The starting design is a 77-residue minibinder whose two helices lie against the ABC protein of an ATP binding cassette transporter from Dialister.

Target sequence: MKGKEKLLIEVSNLTRTFSDSSGYVVKALLVKEFKLEKGEKTALIGPSGSGKTTFLHCLSALLSPTSGIILIDGRSVETMTSKEKEKWRATFVGYIFQKALLIPYLNVYENISLSAEMAGKKKTKKEIENWLEKVGLEGYGKRKPSGLSGGEQQRVSFIRAIIKEPKLILADEPTASLDMENGRILMKLLLDYQKESECMLICATHDRQVQKYFSRKFVLERERVPCT

Starting design: DDLEEKLFEIIKFYREIILEEFDEIEEIVKKAKKKGKITDETKFEIAEKLENIEMLLYELKSIIEVFLRRILRERRQ

Co-folded model of the target and the binder:
């Protein structure tokens, strides 16, 4: 059978630049080549200001690059309409932010259920409760975010990201605001899910303990290019 | 129960976190002015804050669409 085709992200000569009033060009992001296949995971490494967050935003089709090509399963992101990009983000991408950013007026169940609905998926209360139990938050569904610790909020944010069953997880400094124990718990949840689901995972981090979970590391370079 | 009230509170929450991004941009500009130069790092920091605001606006748009559909479903009864 010819069913061995792998889901693949390919990036070629990707840049994001800004010009100032003096005509100077600042490269916020430069990626010459990047490739990721179904079931693969990588750490995204670089100093502050190297464009880690910018790269994740480009991969999620939230931000248009200045130049270069992003292919997702052979299709160029730049050929997508605005509506196609919105659907792709909602259904294909699970994003874990450094801050949980849970909606405080909604309870835990509602925060997670809203994410599934935005992806066009119906998840039962039982399915969501099963996830809460898996992350050590059994019975938390009716709590508001204000009733959760920072580590608990980040675990809810993890469920929010994966409940839609994404093909790509983008994690931006997911443990940066957590203590060591809560960070290990979150990383175990994330890596166990990635392994079982065979999704792609990109984890932007400067934490060497987090980097140890990844055999593959992609390094972003800090670069400044004079306008010529 | 009140879908409209929930939506208004969500919009208020997003307005508050977007305003925080603007406040941070303002502080970056004040620090650069005191130093007498706007460095490349300063410009990059401002750009990242603006990108965060774009992301928040796209999320809010999607949430508003969900809640509008819910509100319209209630009216059909």
């Amino acid at each position: 059978m010819k069913g061995k085709e792998k889901l693949l992200i390919e990036v070629s000569n990707l840049t994001r630049t800004f010009s100032d009033s003096s005509g100077y060009v600042v490269k916020a992001l430069l990626v010459k080549e990047f490739k990721l296949e179904k079931g693969e995971k990588t750490a995204l490494i670089g100093p502050s200001g190297s464009g880690k967050t910018t790269f994740l935003h480009c991969l999620s089709a939230l931000l248009s690059p200045t130049s270069g090509i992003i292919l997702i399963d052979g299709r160029s992101v730049e050929t997508m309409t605005s509506k196609e990009k919105e659907k792709w983000r909602a259904t294909f991408v699970g994003y874990i932010f450094q801050k949980a950013l849970l909606i405080p007026y909604l309870n835990v169940y509602e925060n997670i259920s809203l994410s599934a609905e935005m992806a066009g998926k119906k998840k039962t209360k039982k399915e969501i409760e099963n996830w809460l139990e898996k992350v050590g938050l059994e019975g938390y569904g009716k709590r508001k975010p204000s009733g959760l610790s920072g580590g608990e909020q980040q675990r809810v944010s993890f469920i929010r990201a994966i409940i839609k069953e994404p093909k790509l997880i983008l994690a931006d400094e997911p443990t940066a605001s957590l203590d060591m124990e809560n960070g290990r718990i979150l990383m175990k949840l994330l890596l166990d899910y990635q392994k079982e689901s065979e999704c792609m995972l990109i984890c932007a981090t400067h934490d060497r303990q987090v980097q140890k979970y990844f055999s593959r590391k992609f390094v972003l370079e800090r670069e400044r290019v004079p306008c010529t | 129960d009140d879908l409209e009230e929930k939506l208004f509170e969500i919009i208020k929450f997003y307005r508050e976190i977007i305003l925080e991004e603007f406040d941070e941009i303002e502080e970056i500009v004040k620090k650069a002015k005191k130093k007498g130069k706007i460095t490349d790092e300063t410009k990059f920091e401002i750009a990242e804050k603006l990108e965060n605001i774009e992301m928040l606006l796209y999320e809010l748009k999607s949430i508003i669409e969900v809640f509008l559909r819910r509100i319209l479903r209630e009216r059909r009864q």

The binder's first helix rests on the target segment from I103 to L106. Its second runs from the target's strand residues F18, V26 and A28, past L62 and F97, to the helix bearing L114 and M118. All structures and binding outcomes here are computed predictions, with no assay behind them. Each candidate mutates the binder and is compared with the baseline, the best design so far.

The first candidate combines N52H, E59P and S62K, written here in the form N52->H, E59->P and S62->K. The original residues only graze the target: N52 at T53 and H57, E59 at F97 and M118, and S62 at M118. Predicted affinity falls. K62 packs on target M118, but H52 and P59 make no lasting contact, and binder E5 and K6 lose target Y105. Proline may disturb the helix, though its effect is not isolated.

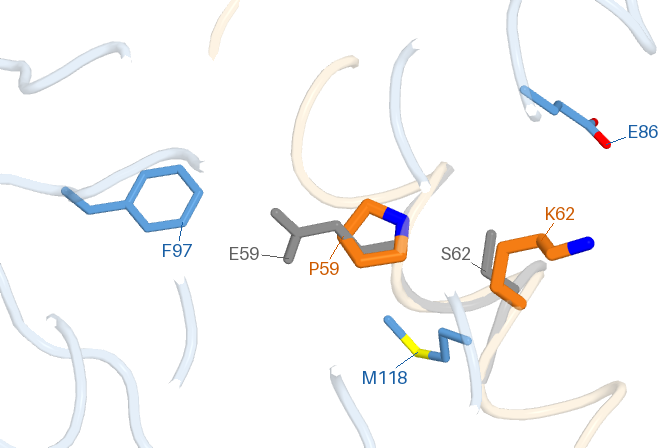
S62->K and E59->P near target E86, F97 and M118, with old side chains gray, new ones orange and target residues blue. Dashes in these pictures mark polar contacts in a single prediction; the text counts only contacts that most of the models share.

F13->E replaces a ring that packs on target I103 and P104. The mutation is predicted to be damaging, and the binder has no reliable pose. A charged carboxylate probably suits this nonpolar patch poorly.

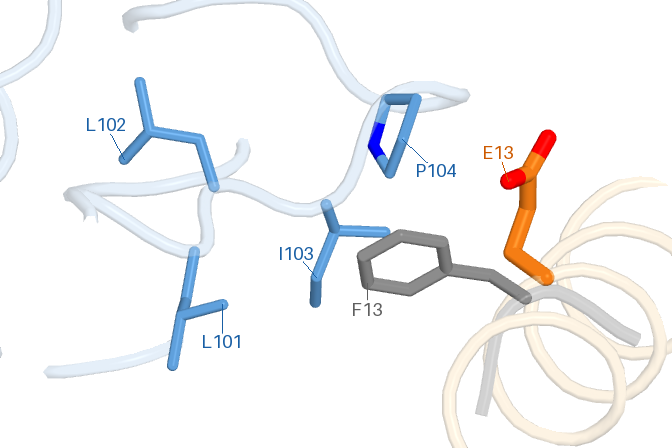
F13->E beside target L101 to P104.

E9->R, F13->L and F67->L together alter residues touching target Y105, I103 and P104, and L114, respectively. Predicted affinity falls sharply. With no dependable pose, contacts cannot show which mutation is responsible.

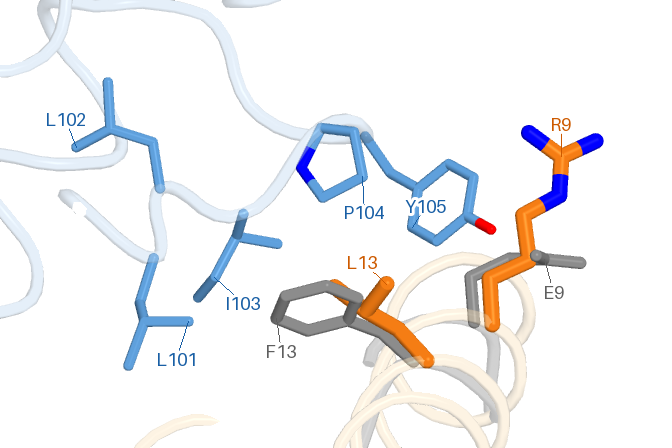
F13->L and E9->R beside target L101 to Y105.

The next candidate pairs F44->L, where the ring rests on target A28 and G49, with R73->Q, where arginine brushes target E117. Predicted affinity is essentially unchanged. L44 packs on target V26 and A28, Q73 has no steady partner, and binder Y14 reaches target I103. Leucine seems an adequate substitute for this ring.

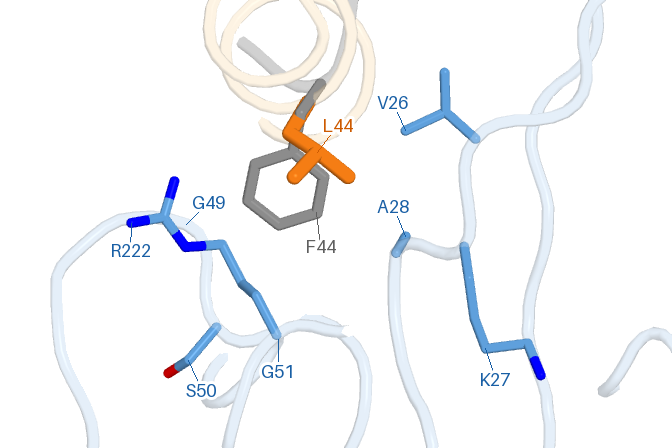
F44->L among target V26, K27, A28, G49 and R222.

K43->N removes a lysine that forms a salt bridge with target D20. It is predicted to be tolerated, and the baseline stands. N43 hardly reaches that aspartate, suggesting the bridge contributes little.

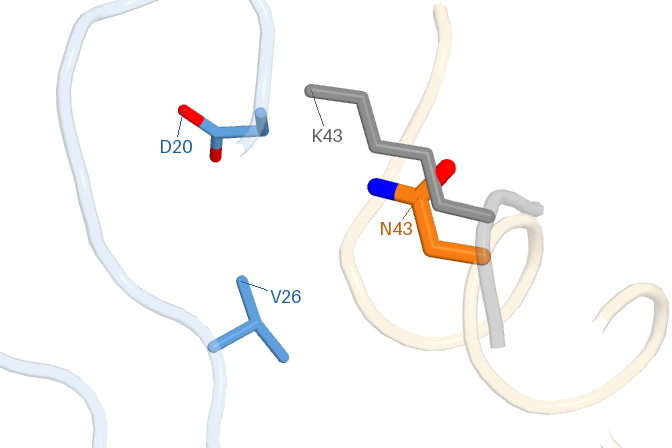
K43->N near target D20 and V26.

F44->Y adds a hydroxyl to the ring lying on target A28 and G49. Predicted affinity holds level. Y44 also touches target V26 and K27 and hydrogen bonds to the K27 backbone, which perhaps only repays the cost of taking a hydroxyl from water.

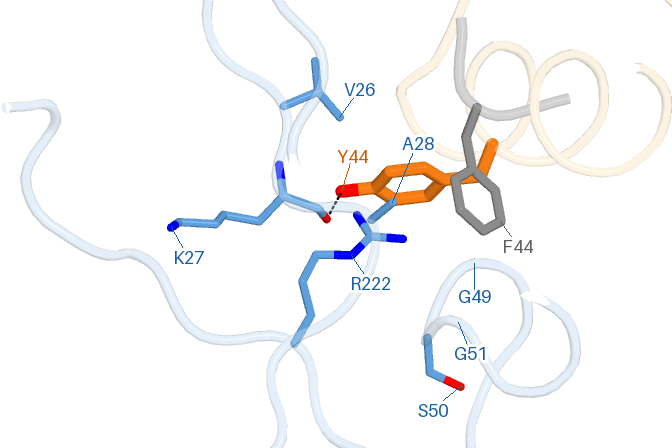
F44->Y among target V26, K27, A28, G49 and R222.

D40->P and E51->K replace two acids. D40 touches target V26 and pairs with R224, while E51 pairs with target R16, hydrogen bonds to T54 and packs on L63. Predicted affinity is lower. P40 lies against target Y24, V26 and R224, and K51 keeps only L63. Lost salt bridges and a positive charge near target R16 are plausible causes.

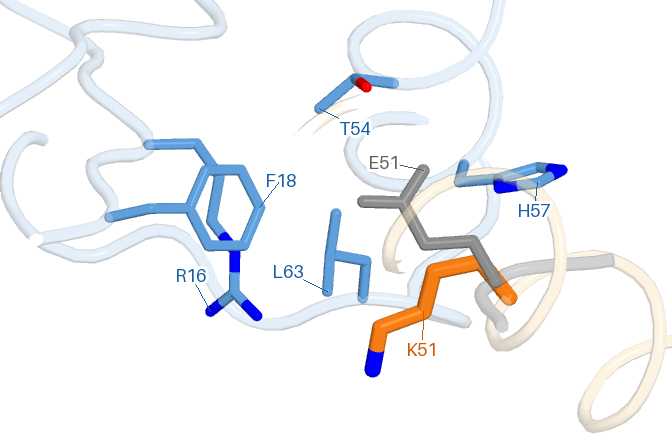
E51->K near target R16, T54 and L63.

Y58->D exchanges a ring that packs on target L62 for a short acid. The mutation is predicted to be advantageous and enters the baseline. D58 still touches L62 and gains a salt bridge with target R89, which apparently outweighs the like charge of target E86 nearby. Binder F44 also extends to target V26 and K27.

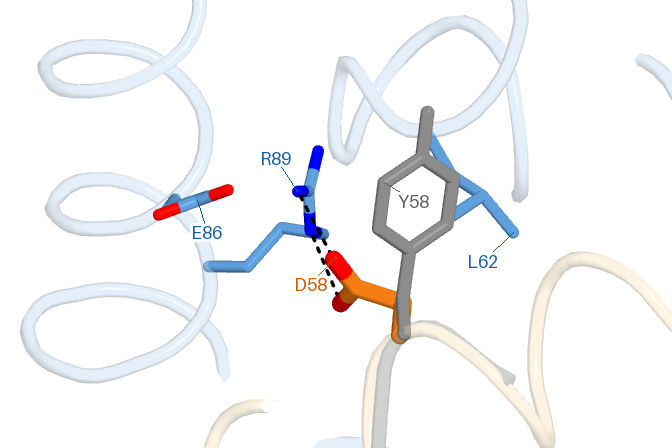
Y58->D with target L62, E86 and R89.

F13->L is now tested alone, replacing a ring that covers target L102, I103 and P104. Predicted affinity is much lower, and the pose becomes uncertain. Since leucine is also nonpolar, the patch seems to need the breadth of an aromatic ring.

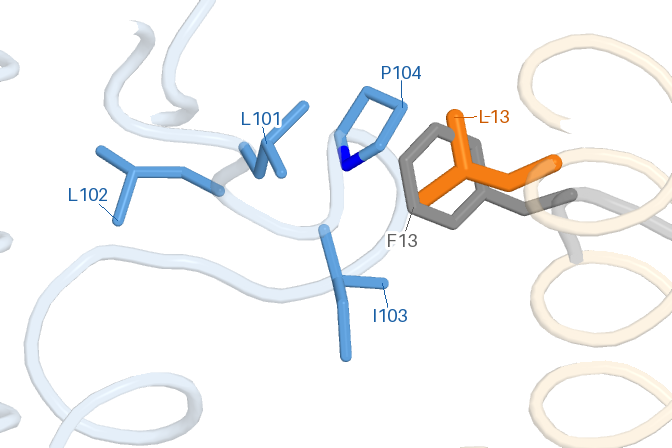
F13->L beside target L101 to P104.

Another candidate carries D40->S, F44->L and R73->K. Here D40 grazes target V26, F44 covers target V26 to A28 and G49, and R73 brushes target E117. The set is predicted to be tolerated and is not retained. S40 packs on target V26 and L44 on F18, A28 and G49, while K73 makes no stable contact. These positions appear permissive.

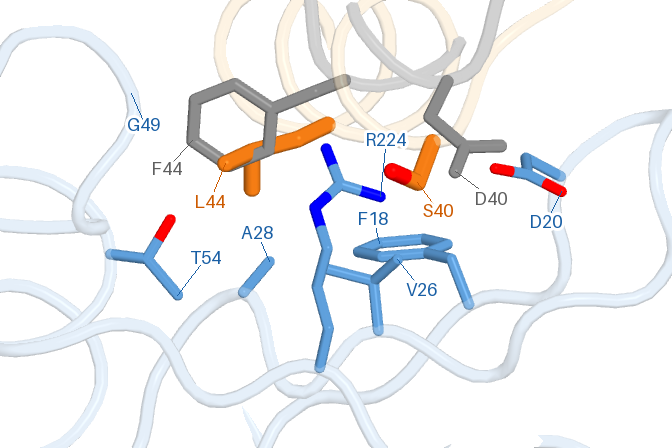
F44->L and D40->S near target F18, V26, A28 and G49.

F13->S removes the ring from target L102 to P104, and E59->I replaces an acid at the fringe of target F97 and M118. Predicted affinity falls. S13 retains only target P104, although I59 packs on F97 and binder Y14 meets I103. Reduced coverage at position 13 is the likelier cause, given the earlier results there.

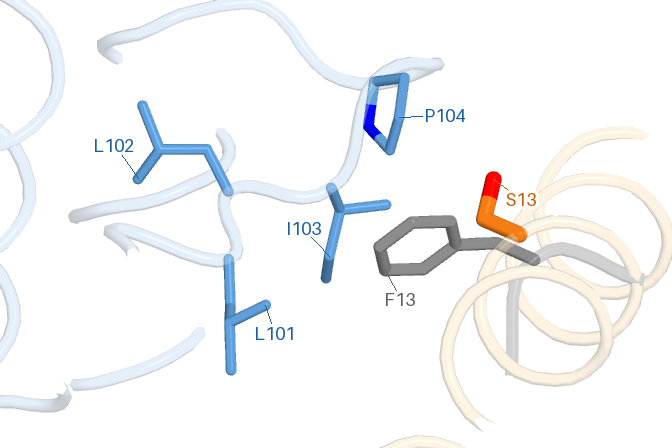
F13->S beside target L101 to P104.

E9->K and F13->W alter the residues lying on target Y105 and on L102 to P104, respectively. Predicted affinity rises, and both join the baseline. K9 stays on Y105, W13 spans the whole target stretch from L101 to Y105, and binder F44 and S62 pick up target R222 and M118. The larger ring is an attractive explanation, but the two mutations are not tested separately.

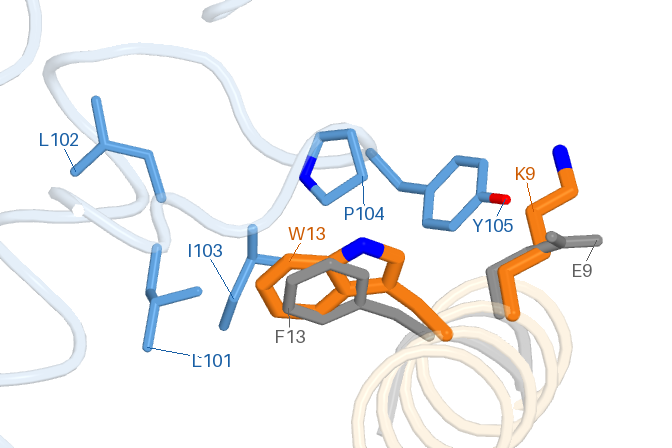
F13->W and E9->K along target L101 to Y105.

E54->S changes a residue skimming target L62 and L63, and F67->K one that packs on target L114. The pair is predicted to be severely damaging. S54 only brushes target L62, K67 scarcely reaches L114 and E117, and binder E65 sits near the like charge of target E86. Uncovering L114 probably accounts for much of the loss.

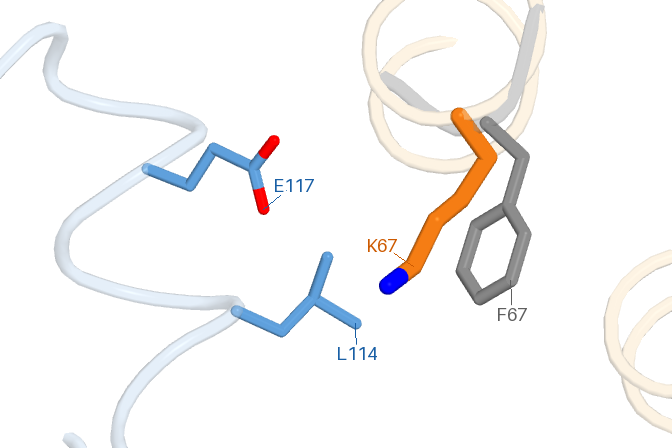
F67->K near target L114 and E117.

K6->N, E54->F and M55->V come next. K6 pairs with target E110, E54 skims target L62 and L63, and M55 packs on target L62 and F97. Predicted affinity is lower. F54 packs on both leucines, but N6 loses the salt bridge, and V55 touches target H57 and L62 without reaching F97. Either loss could outweigh the added packing.

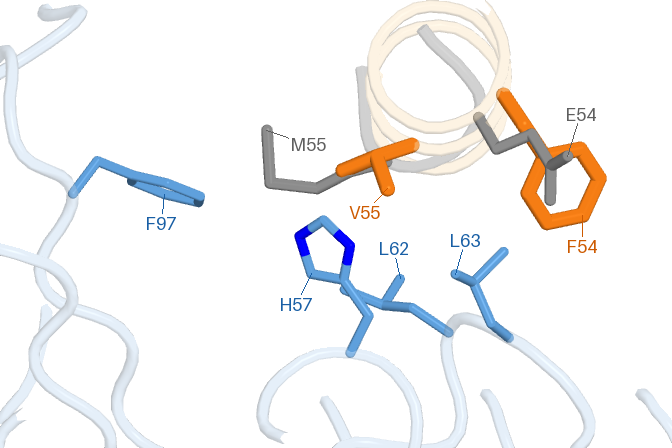
M55->V and E54->F among target H57, L62, L63 and F97.

E51->L removes the acid engaging target R16, T54 and L63, while I63->Y and V66->M enlarge two residues on target L114 and M118, the valine also touching E117. Predicted affinity falls steeply. L51 keeps only target L63, Y63 keeps its partners, and M66 loses L114. The first helix also shifts, with binder I10 leaving target I103 and L106 for L114. Lost polar contacts and crowding may both contribute.

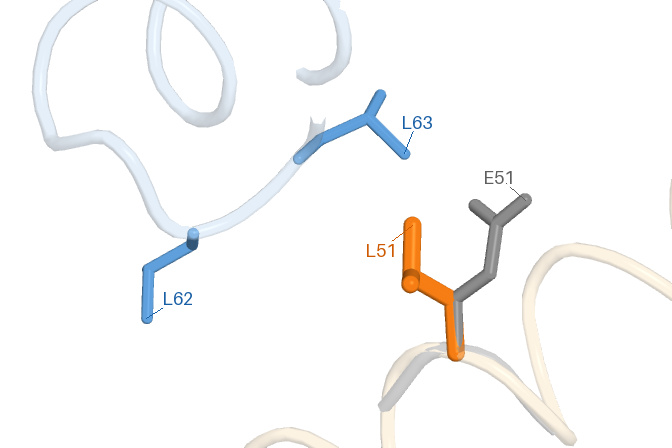
E51->L near target L62 and L63, with the old binder laid onto the new pose.

F44->L, A47->M and E54->L are combined. F44 covers target V26 to A28, G49 and R222, A47 rests on target F18, and E54 skims target L62 and L63. Predicted affinity is higher, and all three enter the baseline. L44 keeps target V26 and A28, M47 remains on F18, and L54 still only brushes the two leucines. The contacts do not explain the gain, though methionine may cover F18 more fully.

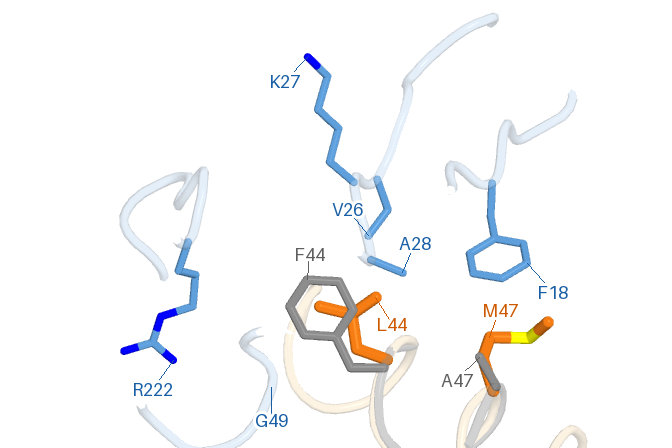
F44->L and A47->M near target F18, V26 and A28.

E26->I and K43->N change residues now without steady target contact, and accompany E59->F, where glutamate packs on target F97. Predicted affinity barely moves, so the baseline is kept. I26 remains uninvolved, N43 touches target F18, and F59 stays on F97, where a ring seems to offer no clear advantage.

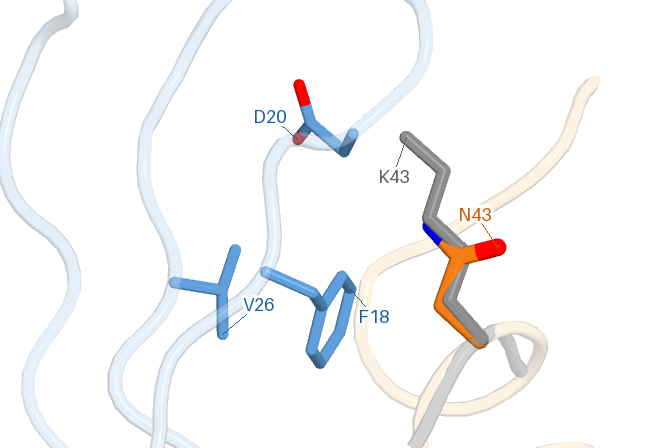
K43->N near target F18, D20 and V26.

K37->R alters a loop residue with no regular target partner, and N52->D one that grazes target T53 and H57. Both together are predicted to be tolerated, without displacing the baseline. Their contacts are unchanged, as suits peripheral positions, although binder M55 adds target Y95.

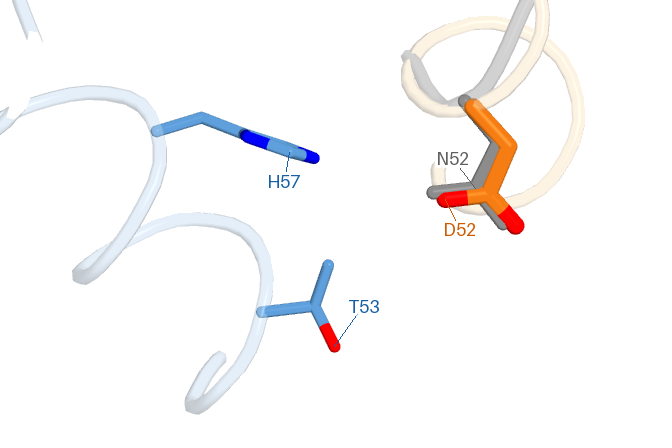
N52->D beside target T53 and H57.

The best design overall carries E9->K, F13->W, F44->L, A47->M, E54->L and Y58->D. Its predicted affinity is far higher than that of the start, and its interface is modelled with confidence.

Final design: DDLEEKLFKIIKWYREIILEEFDEIEEIVKKAKKKGKITDETKLEIMEKLENILMLLDELKSIIEVFLRRILRERRQ

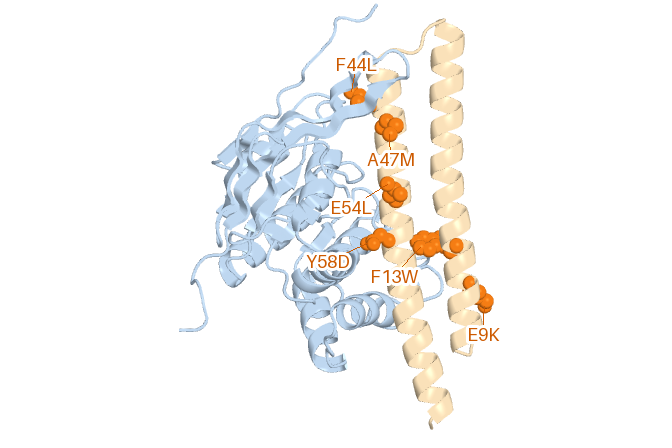
The final complex, with the target pale blue, the binder pale orange and side chains that differ from the start as orange spheres.

The predictions favor a large aromatic residue at binder position 13, covering target L101 to Y105, and an aspartate at 58, paired with target R89. These have the clearest support, as both positions were mutated alone. Combined mutations suggest keeping E51 against target R16 and T54, K6 against E110, M55 on L62 and F97, and nonpolar I63, V66 and F67 on the helix bearing L114. Position 44 accepts leucine or an aromatic ring over target V26 and A28, and methionine at 47 and leucine at 54 belong to a favorable combination. Positions 43 and 73 appear forgiving. The predictions disfavor a smaller or charged residue at 13 and, less certainly, loss of the acid at 51, lysine at 67, added bulk at 63 and 66, and proline in the middle of the second helix.